# Designing a minibinder against an interleukin-15-like protein

The target is an interleukin-15-like protein from Eupercaria, a large group of ray-finned fishes; the sequence shown may be one domain of it. In mammals, interleukin-15 is a cytokine that supports T cells and natural killer cells. The binder is a helical minibinder of 82 residues.

Target sequence: MLTRRLTLASVHLCLTCLLALTAKPPAKICTRDIIAKVQHLKDAPDLMSLECRLYTPTIEDYMRCPGATIKCFADEIGVLIQEWERVPRGGFKLNVKLGKLARQFLNKAPEDSPCFRCELSKEQRAGEFLQDLLSTLQAVNAQRCSTPETS

Starting binder sequence: MLEELLEIFFSEKERERIFKLLEKGWKRQVEMGFYRLMKKHGLIEHFDELDEYMEEFRKASSREEQEEVLVEALEHIAELVQ

Predicted structure:
């Protein structure tokens, strides 16, 4: 009887340790190439003439709902590309790259962003939108690109 | 009919922009105006029911269908605002 209880406790401790040992830290998520592409769009000479407005999540939205926030940015980049008559060459796949980035957060759960609705975000012109996207991508890079070692 | 409903909620300049966006096929910017109107009138708790109109608006391919959906959506907002 005592041996069975110790065996269950030992199995539980081993599973906990095994899960910790076999649980990989979250995969590194590096955004430098995406940041460069967003910067390239931001520098386009006709950016200021675009009339479209884009839903723009905040950094707080990213902290609370990272996957849903990046998905909102991805969808809004899709709108920007579609409405931009002369999109810079580096922009054509940016929405796809951001969509893939978002899925790295969403595949875990929770389901479809009950914590965030893109359409309730503030509306910004393309320049301010792209600047806020850069800030969010920099936060992703700082949080997820380094080795998951802690101090 | 759309013009009359738009006059309830939008200035002349805003209405001119809405019709320009519809002609350009920039439906997303029209949708954004609808969500803005919903937020302005404090209708966030009705988001799911009002969003159904925008789902239908996205599916609409003809100008006539798009305007019909907008009429229905604005009539619903008018009822909720009263």
């Amino acid at each position: 009887m005592l041996t069975r209880r110790l065996t269950l406790a030992s199995v539980h401790l081993c599973l906990t340790c095994l899960l910790a040992l076999t649980a990989k830290p979250p995969a590194k998520i590096c955004t430098r190439d995406i940041i460069a592409k967003v910067q390239h769009l931001k520098d386009a000479p006709d950016l200021m003439s675009l009339e479209c407005r884009l839903y723009t999540p905040t950094i707080e939205d990213y902290m609370r709902c990272p996957g849903a926030t990046i998905k909102c940015f991805a969808d809004e980049i899709g709108v920007l590309i579609q409405e931009w008559e002369r999109v810079p060459r580096g922009g054509f796949k940016l929405n796809v790259k951001l969509g893939k980035l978002a899925r790295q957060f969403l595949n875990k759960a929770p389901e479809d962003s009950p914590c965030f609705r893109c359409e309730l975000s503030k509306e910004q012109r393309a320049g301010e939108f792209l600047q806020d996207l850069l800030s969010t991508l920099q936060a992703v890079n700082a949080q997820r690109c380094s080795t998951p070692e802690t101090s | 009919m759309l013009e009359e409903l738009l006059e309830i909620f939008f200035s002349e300049k805003e209405r001119e922009r809405i019709f320009k966006l519809l002609e350009k096929g920039w439906k997303r910017q029209v949708e954004m105006g609808f969500y803005r109107l919903m937020k302005k009138h404090g209708l966030i708790e009705h988001f799911d029911e009002l969003d159904e109109y925008m789902e239908e608006f996205r599916k609409a391919s003809s100008r006539e269908e798009q305007e019909e959906v907008l009429v229905e959506a604005l009539e619903h907002i008018a009822e909720l605002v009263q």

Every structure and every binding outcome described here was computed, not measured in a laboratory.

The site on the target combines two helical stretches with nearby loops. One helix presents Asp75, Glu76, Val79, Gln82 and Glu83; the other contributes Cys118, Glu119 and Leu120. The loops add Glu51, Cys52, Arg53, Tyr55, Arg117, Ser121 and Glu123. The surface is therefore largely acidic, with a few greasy or aromatic spots and two arginines.

In the starting model, the binder met this site mainly through its third helix. Arg28 formed a salt bridge with target Glu76 and lay along Tyr55 and Val79. Met32 sat among Arg53, Leu54, Tyr55 and Glu123, while Arg36 and Lys39 both paired with Glu123. Trp26, in the loop before that helix, and Gln29 rested on Glu83, and Tyr35 lay against Glu119. Further along, Ile44 touched Leu120, Phe47 covered Arg117, Glu119 and Leu120, and Asp48 formed a salt bridge with Arg117.

## Step 1: Lys20Asn

With Lys20Asn installed, the binder was predicted to be an equivalent binder, so the best design so far stayed as it was. Lys20 is on the binder's second helix and had no steady contact with the target. Asn20 had none either. The mutation removed a positive charge, but probably too far from the target's acidic residues to matter.

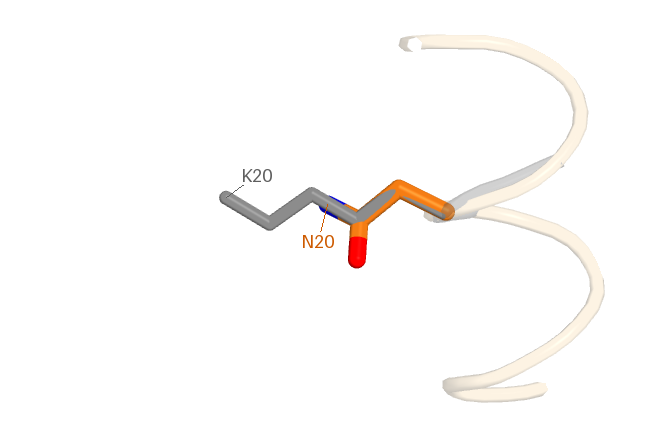
Close-up of Lys20Asn, old side chain gray and new one orange, with the old binder laid onto the new pose; no residue of the target, which would be blue, is close enough to be drawn. These views use one predicted model apiece and draw its polar contacts as dashes; the text counts only contacts that most of the models share.

## Step 2: Arg36Lys

When Arg36Lys was introduced, the complex with the target was predicted to be tighter, and the variant was carried forward. Arg36, on the third helix, had lain against target Glu123 and formed a salt bridge with it. Lys36 kept the positive charge but made only slight contact with Glu123, and binder Arg28 lost its contact with Tyr55. On paper these are losses, so the contacts do not explain the gain.

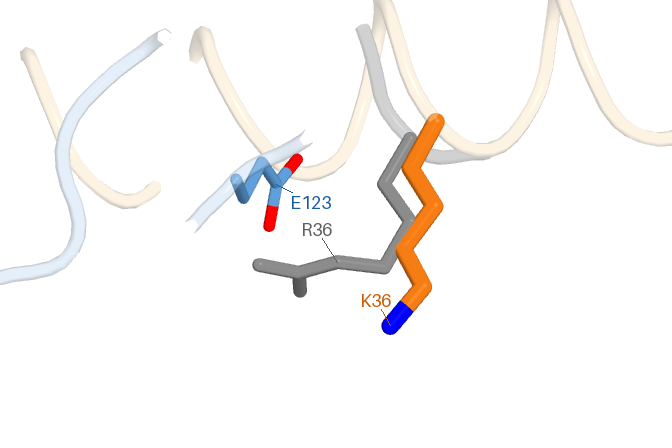
Close-up of Arg36Lys, with Glu123 of the target drawn.

## Step 3: Arg28Lys + Tyr35His + Phe47Met

Of the two, the best design so far and the Arg28Lys + Tyr35His + Phe47Met variant, the better binder was predicted to be the best design so far, by a wide margin. It was kept. In it, Arg28 bonded to the backbone of target Arg53, formed a salt bridge with Glu76 and touched Val79. Tyr35 lay against Glu119, and Phe47 covered Arg117, Glu119 and Leu120. The variant could not be placed reliably on the target, so its new contacts cannot be read. Replacing Phe47 with methionine removed an aromatic ring from the interface, which may have contributed, but the three changes cannot be separated.

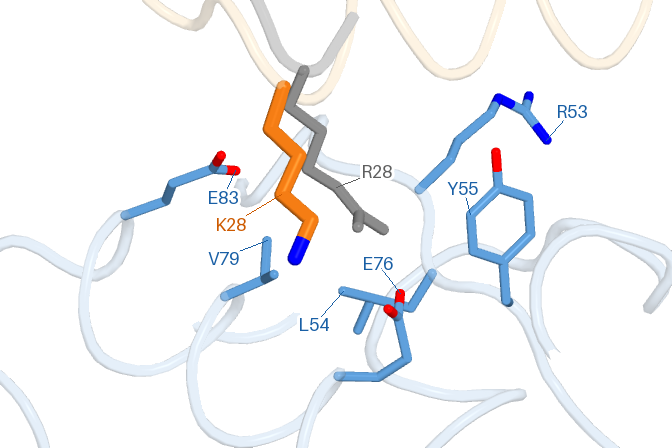
Close-up of Arg28Lys, with Arg53, Leu54, Tyr55, Glu76, Val79 and Glu83 of the target drawn.

## Step 4: Tyr35Glu + Lys36Glu + Phe47Gly

With Tyr35Glu + Lys36Glu + Phe47Gly installed, the binder was predicted to be a far inferior binder, and the best design so far was retained. Tyr35 had faced target Glu119, Lys36 had sat loosely near Glu123, and Phe47 had covered Arg117, Glu119 and Leu120. No dependable pose emerged for the variant. The likeliest problem is charge: two new glutamates were brought to a part of the target already rich in acid. Glycine at 47 also left no side chain to fill the phenylalanine's place.

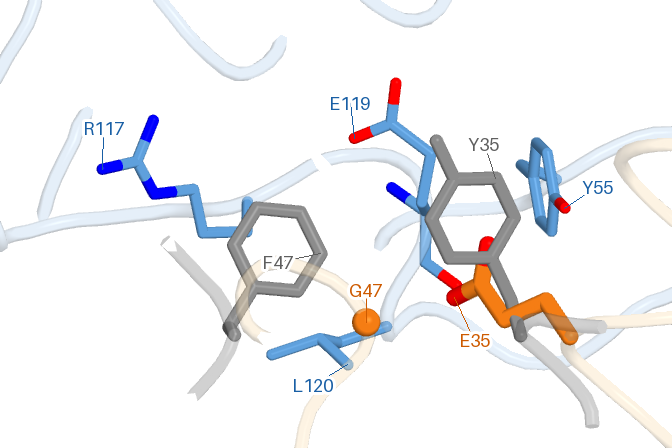
Close-up of Phe47Gly and Tyr35Glu, with the variant laid onto the earlier design's pose and Tyr55, Arg117, Glu119 and Leu120 of the target drawn.

## Step 5: Arg28Met + Lys39Tyr + Phe47Tyr

When Arg28Met + Lys39Tyr + Phe47Tyr was introduced, the complex with the target was predicted to be much weaker, and the mutations were dropped. Arg28 had served target Glu76, Val79 and the Arg53 backbone. Lys39 had touched Leu120 and bonded to the backbone of Ser121, and Phe47 had covered Arg117, Glu119 and Leu120. The modelled pose was too uncertain to show what replaced these contacts. Two positive charges vanished from a binder facing an acidic surface, a plausible cause of the drop.

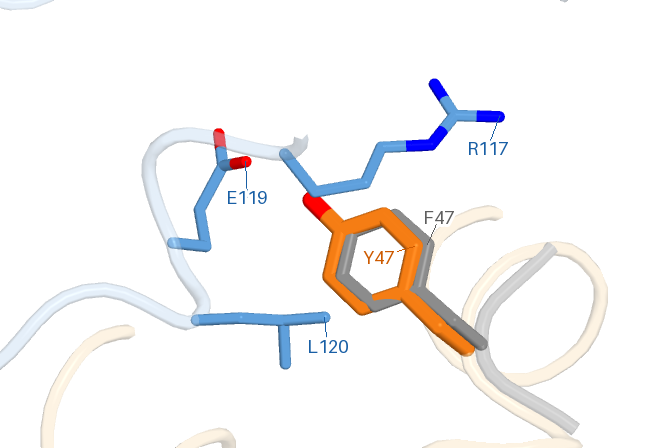
Close-up of Phe47Tyr, with the variant laid onto the earlier design's pose and Arg117, Glu119 and Leu120 of the target drawn.

## Step 6: Arg28Gln + Phe47Tyr + Asp48Glu

Of the two, the best design so far and the Arg28Gln + Phe47Tyr + Asp48Glu variant, the former was predicted to be much the better binder, and it remained in place. Asp48, near the start of the fourth helix, had formed a salt bridge with target Arg117. Glutamate preserves that negative charge on a longer side chain. Glutamine at 28, however, cannot form the salt bridge that Arg28 made with Glu76, which may have hurt. Again the variant had no trustworthy placement, and the shares of the three mutations stay unknown.

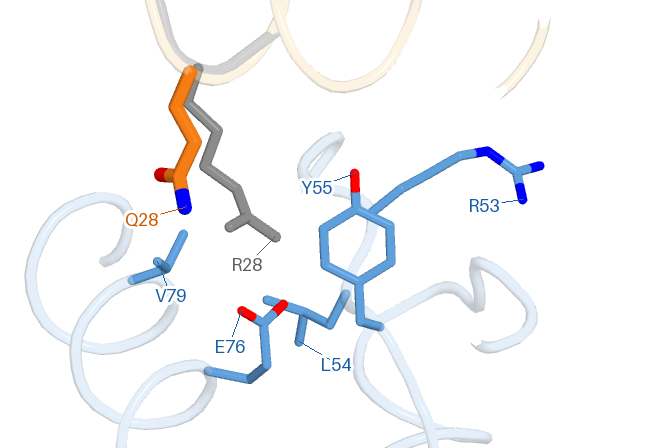
Close-up of Arg28Gln, with the variant laid onto the earlier design's pose and Arg53, Leu54, Tyr55, Glu76 and Val79 of the target drawn.

## Step 7: Lys36Tyr + Met38Val + Lys39Tyr

With Lys36Tyr + Met38Val + Lys39Tyr installed, the binder was predicted to be a far inferior binder, so the best design so far did not change. Lys36 had touched target Glu123 lightly, and Lys39 had reached Leu120 and the Ser121 backbone. Met38, on the same helix, had no steady target contact. The variant's position on the target could not be settled. Exchanging two lysines for neutral tyrosines beside acidic residues may have cost favorable charge attraction.

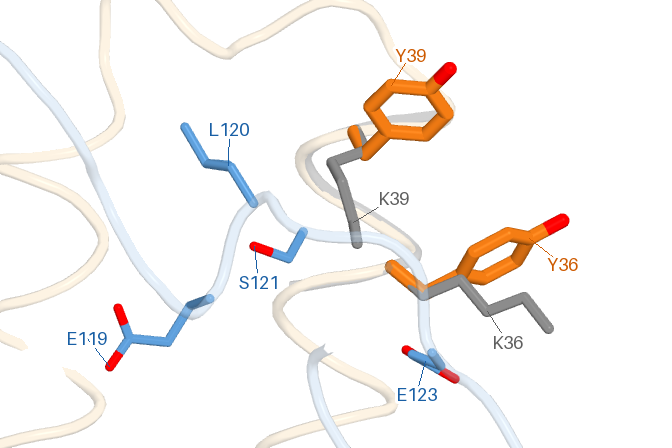
Close-up of Lys39Tyr and Lys36Tyr, with the variant laid onto the earlier design's pose and Glu119, Leu120, Ser121 and Glu123 of the target drawn.

## Step 8: Leu21Ala + Met32Arg + Met38Phe

When Leu21Ala + Met32Arg + Met38Phe was introduced, the complex with the target was predicted to be much tighter, and all three mutations were carried forward. Met32 had touched target Arg53, Tyr55 and Glu123; Arg32 kept Tyr55 and added a salt bridge with Glu76. Residues 21 and 38, on the second and third helices, had no steady target contact before or after. Elsewhere, Trp26 gained contact with Gln82 and Glu83, and Arg28 with Asp75. In exchange, Arg28 lost its bond to the Arg53 backbone, Lys39 lost Leu120 and Phe47 lost Glu119. The new salt bridge may have helped, but this step alone cannot divide the credit.

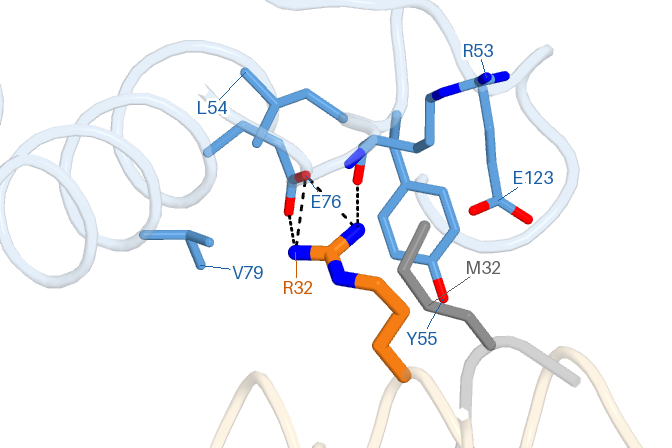
Close-up of Met32Arg, with Arg53, Leu54, Tyr55, Glu76, Val79 and Glu123 of the target drawn.

## Step 9: Trp26Thr + Arg32Met

Of the two, the best design so far and the Trp26Thr + Arg32Met variant, the better binder was predicted to be the best design so far, by a large margin, and it was kept. Trp26 had lain across target Gln82 and Glu83; Thr26 had no steady contact. Met32 regained Arg53 and Glu123 and kept Tyr55, but gave up the salt bridge with Glu76. The whole pose shifted: Arg28 lost Asp75, Gln29 lost Val79, and binder Asp51 came near the like-charged Glu119. Arg28 did gain Tyr55, and Lys39 gained Leu120. Threonine is much smaller than tryptophan and has no ring, which probably left that edge of the interface poorly covered.

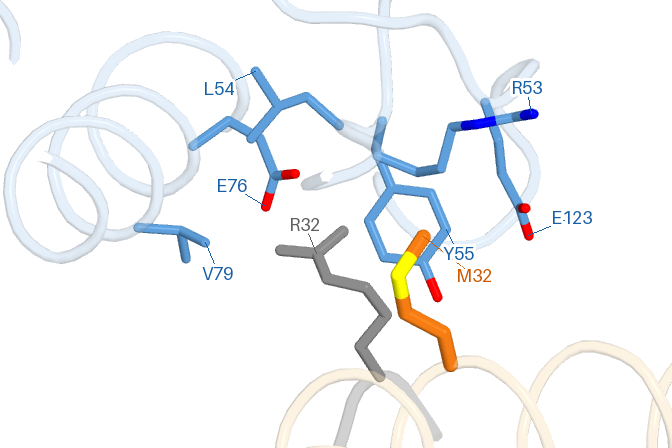
Close-up of Arg32Met, with Arg53, Leu54, Tyr55, Glu76, Val79 and Glu123 of the target drawn.

## Step 10: Arg17Asp + Arg28Gln

With Arg17Asp + Arg28Gln installed, the binder was predicted to be a far inferior binder, and neither mutation was kept. Arg17, on the second helix, had made slight contact with target Glu51, Cys52 and Glu83; Asp17 made none that lasted. Arg28 had formed salt bridges with Asp75 and Glu76, while Gln28 retained only Val79. Trp26 also lost Glu83, and Gln29 lost Val79. New contacts from Lys13 to Glu51 and from Arg32 to Val79 did not make up the difference. Removing two positive charges, and adding a negative one, suits an acidic surface badly.

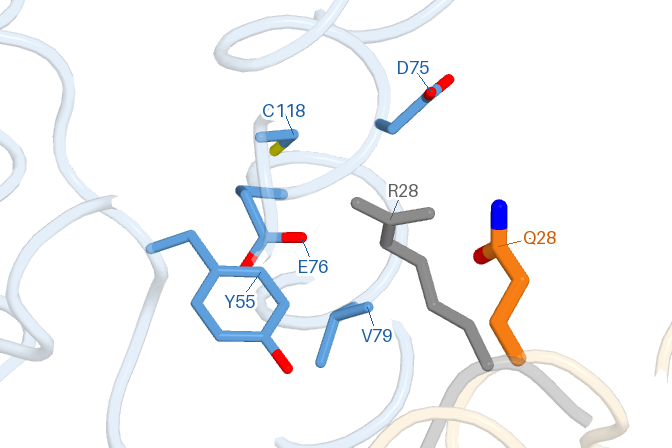
Close-up of Arg28Gln, with Tyr55, Asp75, Glu76, Val79 and Cys118 of the target drawn.

## Step 11: Arg32Tyr + Lys36Asn + Asp48Trp

When Arg32Tyr + Lys36Asn + Asp48Trp was introduced, the complex with the target was predicted to be much weaker, and the best design so far stood. Tyr32 still lay against target Tyr55 but lost the salt bridge with Glu76. Lys36 had been paired with Glu123; Asn36 formed hydrogen bonds with Tyr55 and Glu123 instead. Asp48 had only grazed Arg117, and Trp48 had no steady contact. The loss of two salt bridges may account for part of the drop.

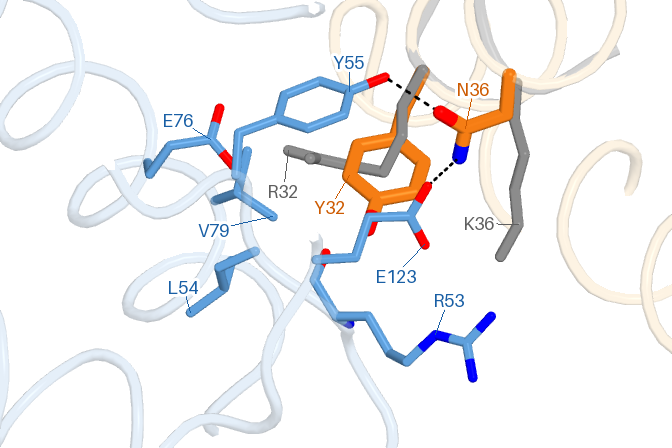
Close-up of Arg32Tyr and Lys36Asn, with Arg53, Leu54, Tyr55, Glu76, Val79 and Glu123 of the target drawn.

## Step 12: Tyr35Arg + Lys36His

Of the two, the best design so far and the Tyr35Arg + Lys36His variant, the former was predicted to be the better binder by far, and it was retained. Arg35 still touched target Glu119, as Tyr35 had, but now sat near the like-charged Arg117. His36 bonded to and lay against Glu123 in place of the lysine's salt bridge. Arg28 lost its salt bridge with Glu76, although Arg32 gained Val79 and Lys39 gained Leu120 and the Ser121 backbone. Repulsion between Arg35 and Arg117 is a reasonable suspect.

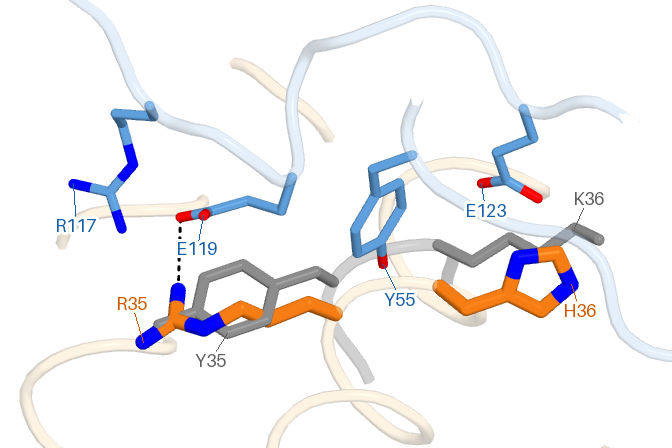
Close-up of Tyr35Arg and Lys36His, with Tyr55, Arg117, Glu119 and Glu123 of the target drawn.

## Step 13: Gln29Tyr + Tyr35Phe

With Gln29Tyr + Tyr35Phe installed, the binder was predicted to be a far inferior binder, so the best design so far was unchanged. Gln29 had touched target Val79 and bonded to Gln82; Tyr29 moved both kinds of contact to Glu83. Phe35 kept the contact with Glu119. Around them, Trp26 lost Glu83 and Arg28 lost Val79, while Lys13 gained Glu51, Arg32 gained Val79 and Lys36 gained Tyr55. With gains and losses so mixed, the contacts do not explain so large a drop.

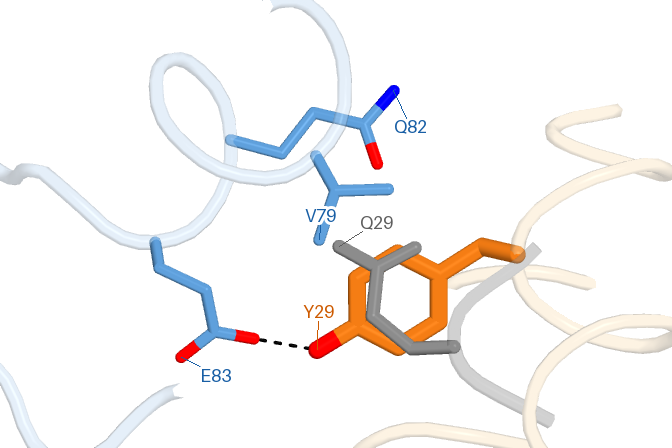
Close-up of Gln29Tyr, with Val79, Gln82 and Glu83 of the target drawn.

## Step 14: Arg32Met + Lys36Arg

When Arg32Met + Lys36Arg was introduced, the complex with the target was predicted to be tighter, and both mutations were carried forward. Met32 kept its contact with target Tyr55 but gave up the salt bridge with Glu76. Arg36 kept the salt bridge with Glu123, lay against that residue and added a hydrogen bond to the backbone of Arg53. Arginine can make more hydrogen bonds than lysine, which may have outweighed the lost salt bridge, though the two mutations were not tested apart here.

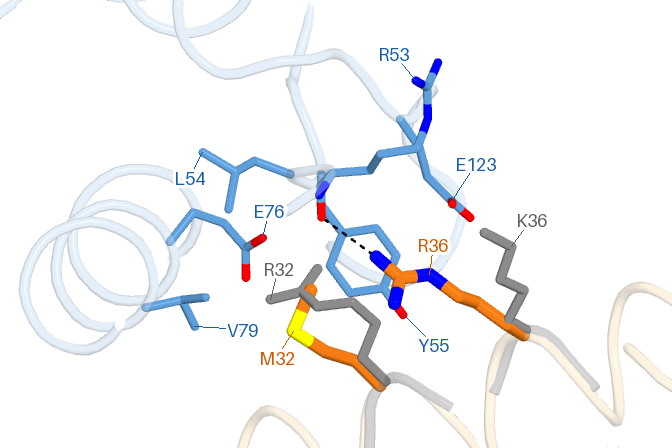
Close-up of Arg32Met and Lys36Arg, with Arg53, Leu54, Tyr55, Glu76, Val79 and Glu123 of the target drawn.

## Step 15: Lys13Arg + Trp26Tyr

Of the two, the best design so far and the Lys13Arg + Trp26Tyr variant, the better binder was predicted to be the best design so far, again by a wide margin, and it was kept. Tyr26 held on to target Gln82 but lost Glu83. Lys13, on the second helix, had touched Glu51 only lightly, and Arg13 had no steady contact. Arg28 exchanged its salt bridge with Asp75 for one with Glu119, Met32 gained Val79, and Lys39 lost both the Glu119 backbone and Glu123. Tyrosine's smaller ring system probably covered less of the target than tryptophan's.

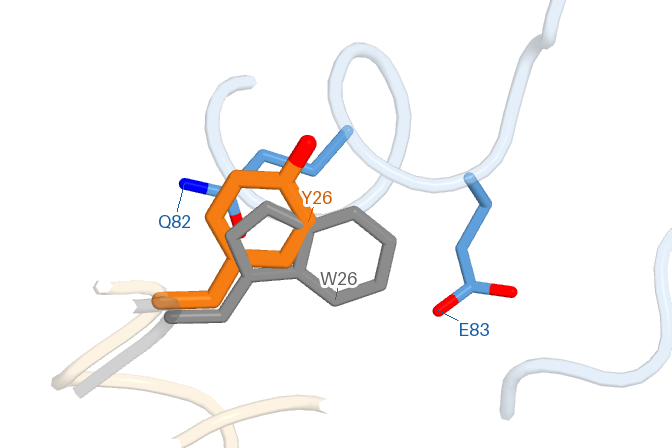
Close-up of Trp26Tyr, with Gln82 and Glu83 of the target drawn.

## Step 16: Arg28Tyr + Gln29Phe + Tyr35Phe

With Arg28Tyr + Gln29Phe + Tyr35Phe installed, the binder was predicted to be a far inferior binder, and the mutations were set aside. Arg28 had paired with target Asp75 and Glu76, Gln29 had bonded to Gln82 and Glu83, and both had touched Val79. Tyr35 had lain against Glu119. The variant could not be docked with any certainty. Neither tyrosine nor phenylalanine could restore the lost positive charge, a likely handicap opposite two acids.

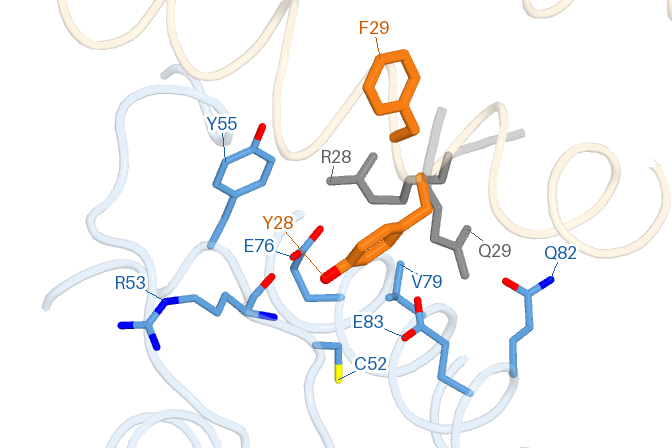
Close-up of Arg28Tyr and Gln29Phe, with the variant laid onto the earlier design's pose and Cys52, Arg53, Tyr55, Glu76, Val79, Gln82 and Glu83 of the target drawn.

## Step 17: Gln29Ile + Phe47Leu

When Gln29Ile + Phe47Leu was introduced, the complex with the target was predicted to be much weaker, and the best design so far held its place. Ile29 lost every steady contact that Gln29 had made with target Val79, Gln82 and Glu83. Leu47 kept Leu120 but lost Arg117. Trp26 also lost Glu83, while Asp48 gained a salt bridge with Arg117. Isoleucine's side chain cannot form hydrogen bonds, so it was probably a poor substitute beside Gln82 and Glu83.

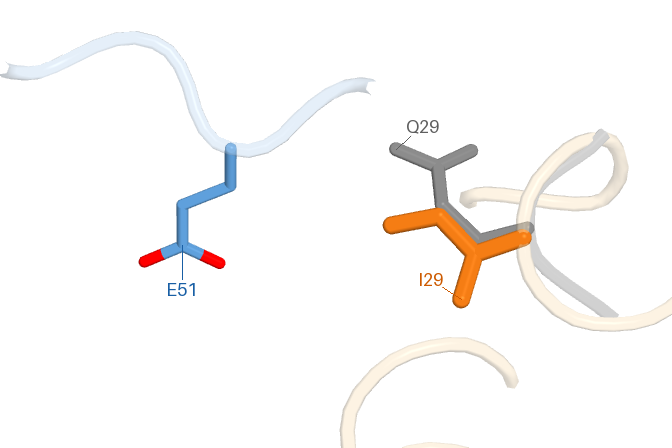
Close-up of Gln29Ile, with the old binder laid onto the new pose and Glu51 of the target drawn.

## Step 18: Arg36Lys + Lys40Ala + Glu56Arg

Of the two, the best design so far and the Arg36Lys + Lys40Ala + Glu56Arg variant, the former was predicted to be the better binder, and it was retained. Lys36 lost the contacts with target Glu123 and the Arg53 backbone, and ended near the like-charged Arg53. Residues 40 and 56, on the third and fourth helices, had no steady target contact in either version. Arg17 lost its salt bridge with Glu83 and also came near Arg53, Trp26 lost Gln82, and Arg28 lost contact with Asp75. Lys20 gained a salt bridge with Glu51, and Gln29 gained Cys52. The lost pairing with Glu123 may have weakened the complex.

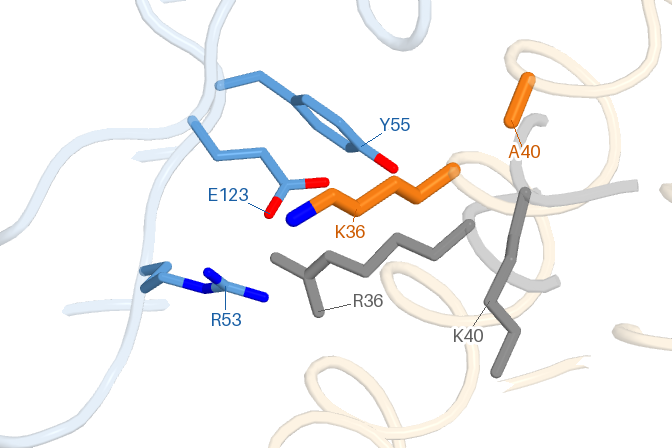
Close-up of Arg36Lys and Lys40Ala, with Arg53, Tyr55 and Glu123 of the target drawn.

## The best design overall

The best design was the one reached at step 14, predicted to bind far better than the starting design.

Final binder sequence: MLEELLEIFFSEKERERIFKALEKGWKRQVEMGFYRLFKKHGLIEHFDELDEYMEEFRKASSREEQEEVLVEALEHIAELVQ

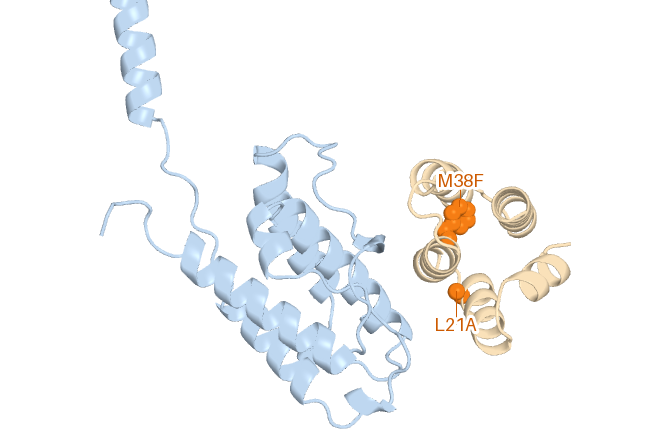
The whole final complex, with the target pale blue, the binder pale orange and the side chains that differ from the start shown as orange spheres.

## What this target wants from a binder

The predictions favor positive charge facing the target's acids. Arg28 is the clearest case: in the final model it pairs with target Asp75 and Glu76 and rests on Val79. Lysine, methionine, glutamine and tyrosine there all came with large predicted losses, though always alongside other mutations. Arg17, paired with Glu83, and Lys39, paired with Glu123, fit the same pattern with less evidence.

Position 36 also favors a positive residue, but which one seems to depend on its surroundings. Lysine alone improved the starting design; later, arginine came with a gain and a return to lysine with a loss, both in combinations. Glutamate, tyrosine, asparagine and histidine all appeared in much weaker variants.

Beside Gln82 and Glu83, the predictions favor a broad aromatic, Trp26, and a polar Gln29. Threonine and tyrosine at 26 fared badly, as did tyrosine, phenylalanine and isoleucine at 29, again never alone. Near Arg117 and Leu120, Phe47 looks worth keeping: methionine, glycine, tyrosine and leucine all accompanied large losses. Tyr35 is less certain, since phenylalanine kept its contact with Glu119; glutamate and arginine there risk repulsion from the target's own charges. At position 32, both methionine and arginine served in improved designs, so contact with Tyr55 seems useful but the choice remains open.

The last lesson lies away from the interface. Positions 32 and 36 ended with their original residues, so the final design differs from the start only by Leu21Ala and Met38Phe. Together, these account for the large predicted gain, yet neither residue steadily touches the target. Their effect is presumably indirect, perhaps through the binder's own shape, and their separate shares are unknown. The predictions therefore favor keeping the charged and aromatic contacts, avoiding added negative charge near the target's acids, and looking for improvement in the residues that support the interface as well as those within it.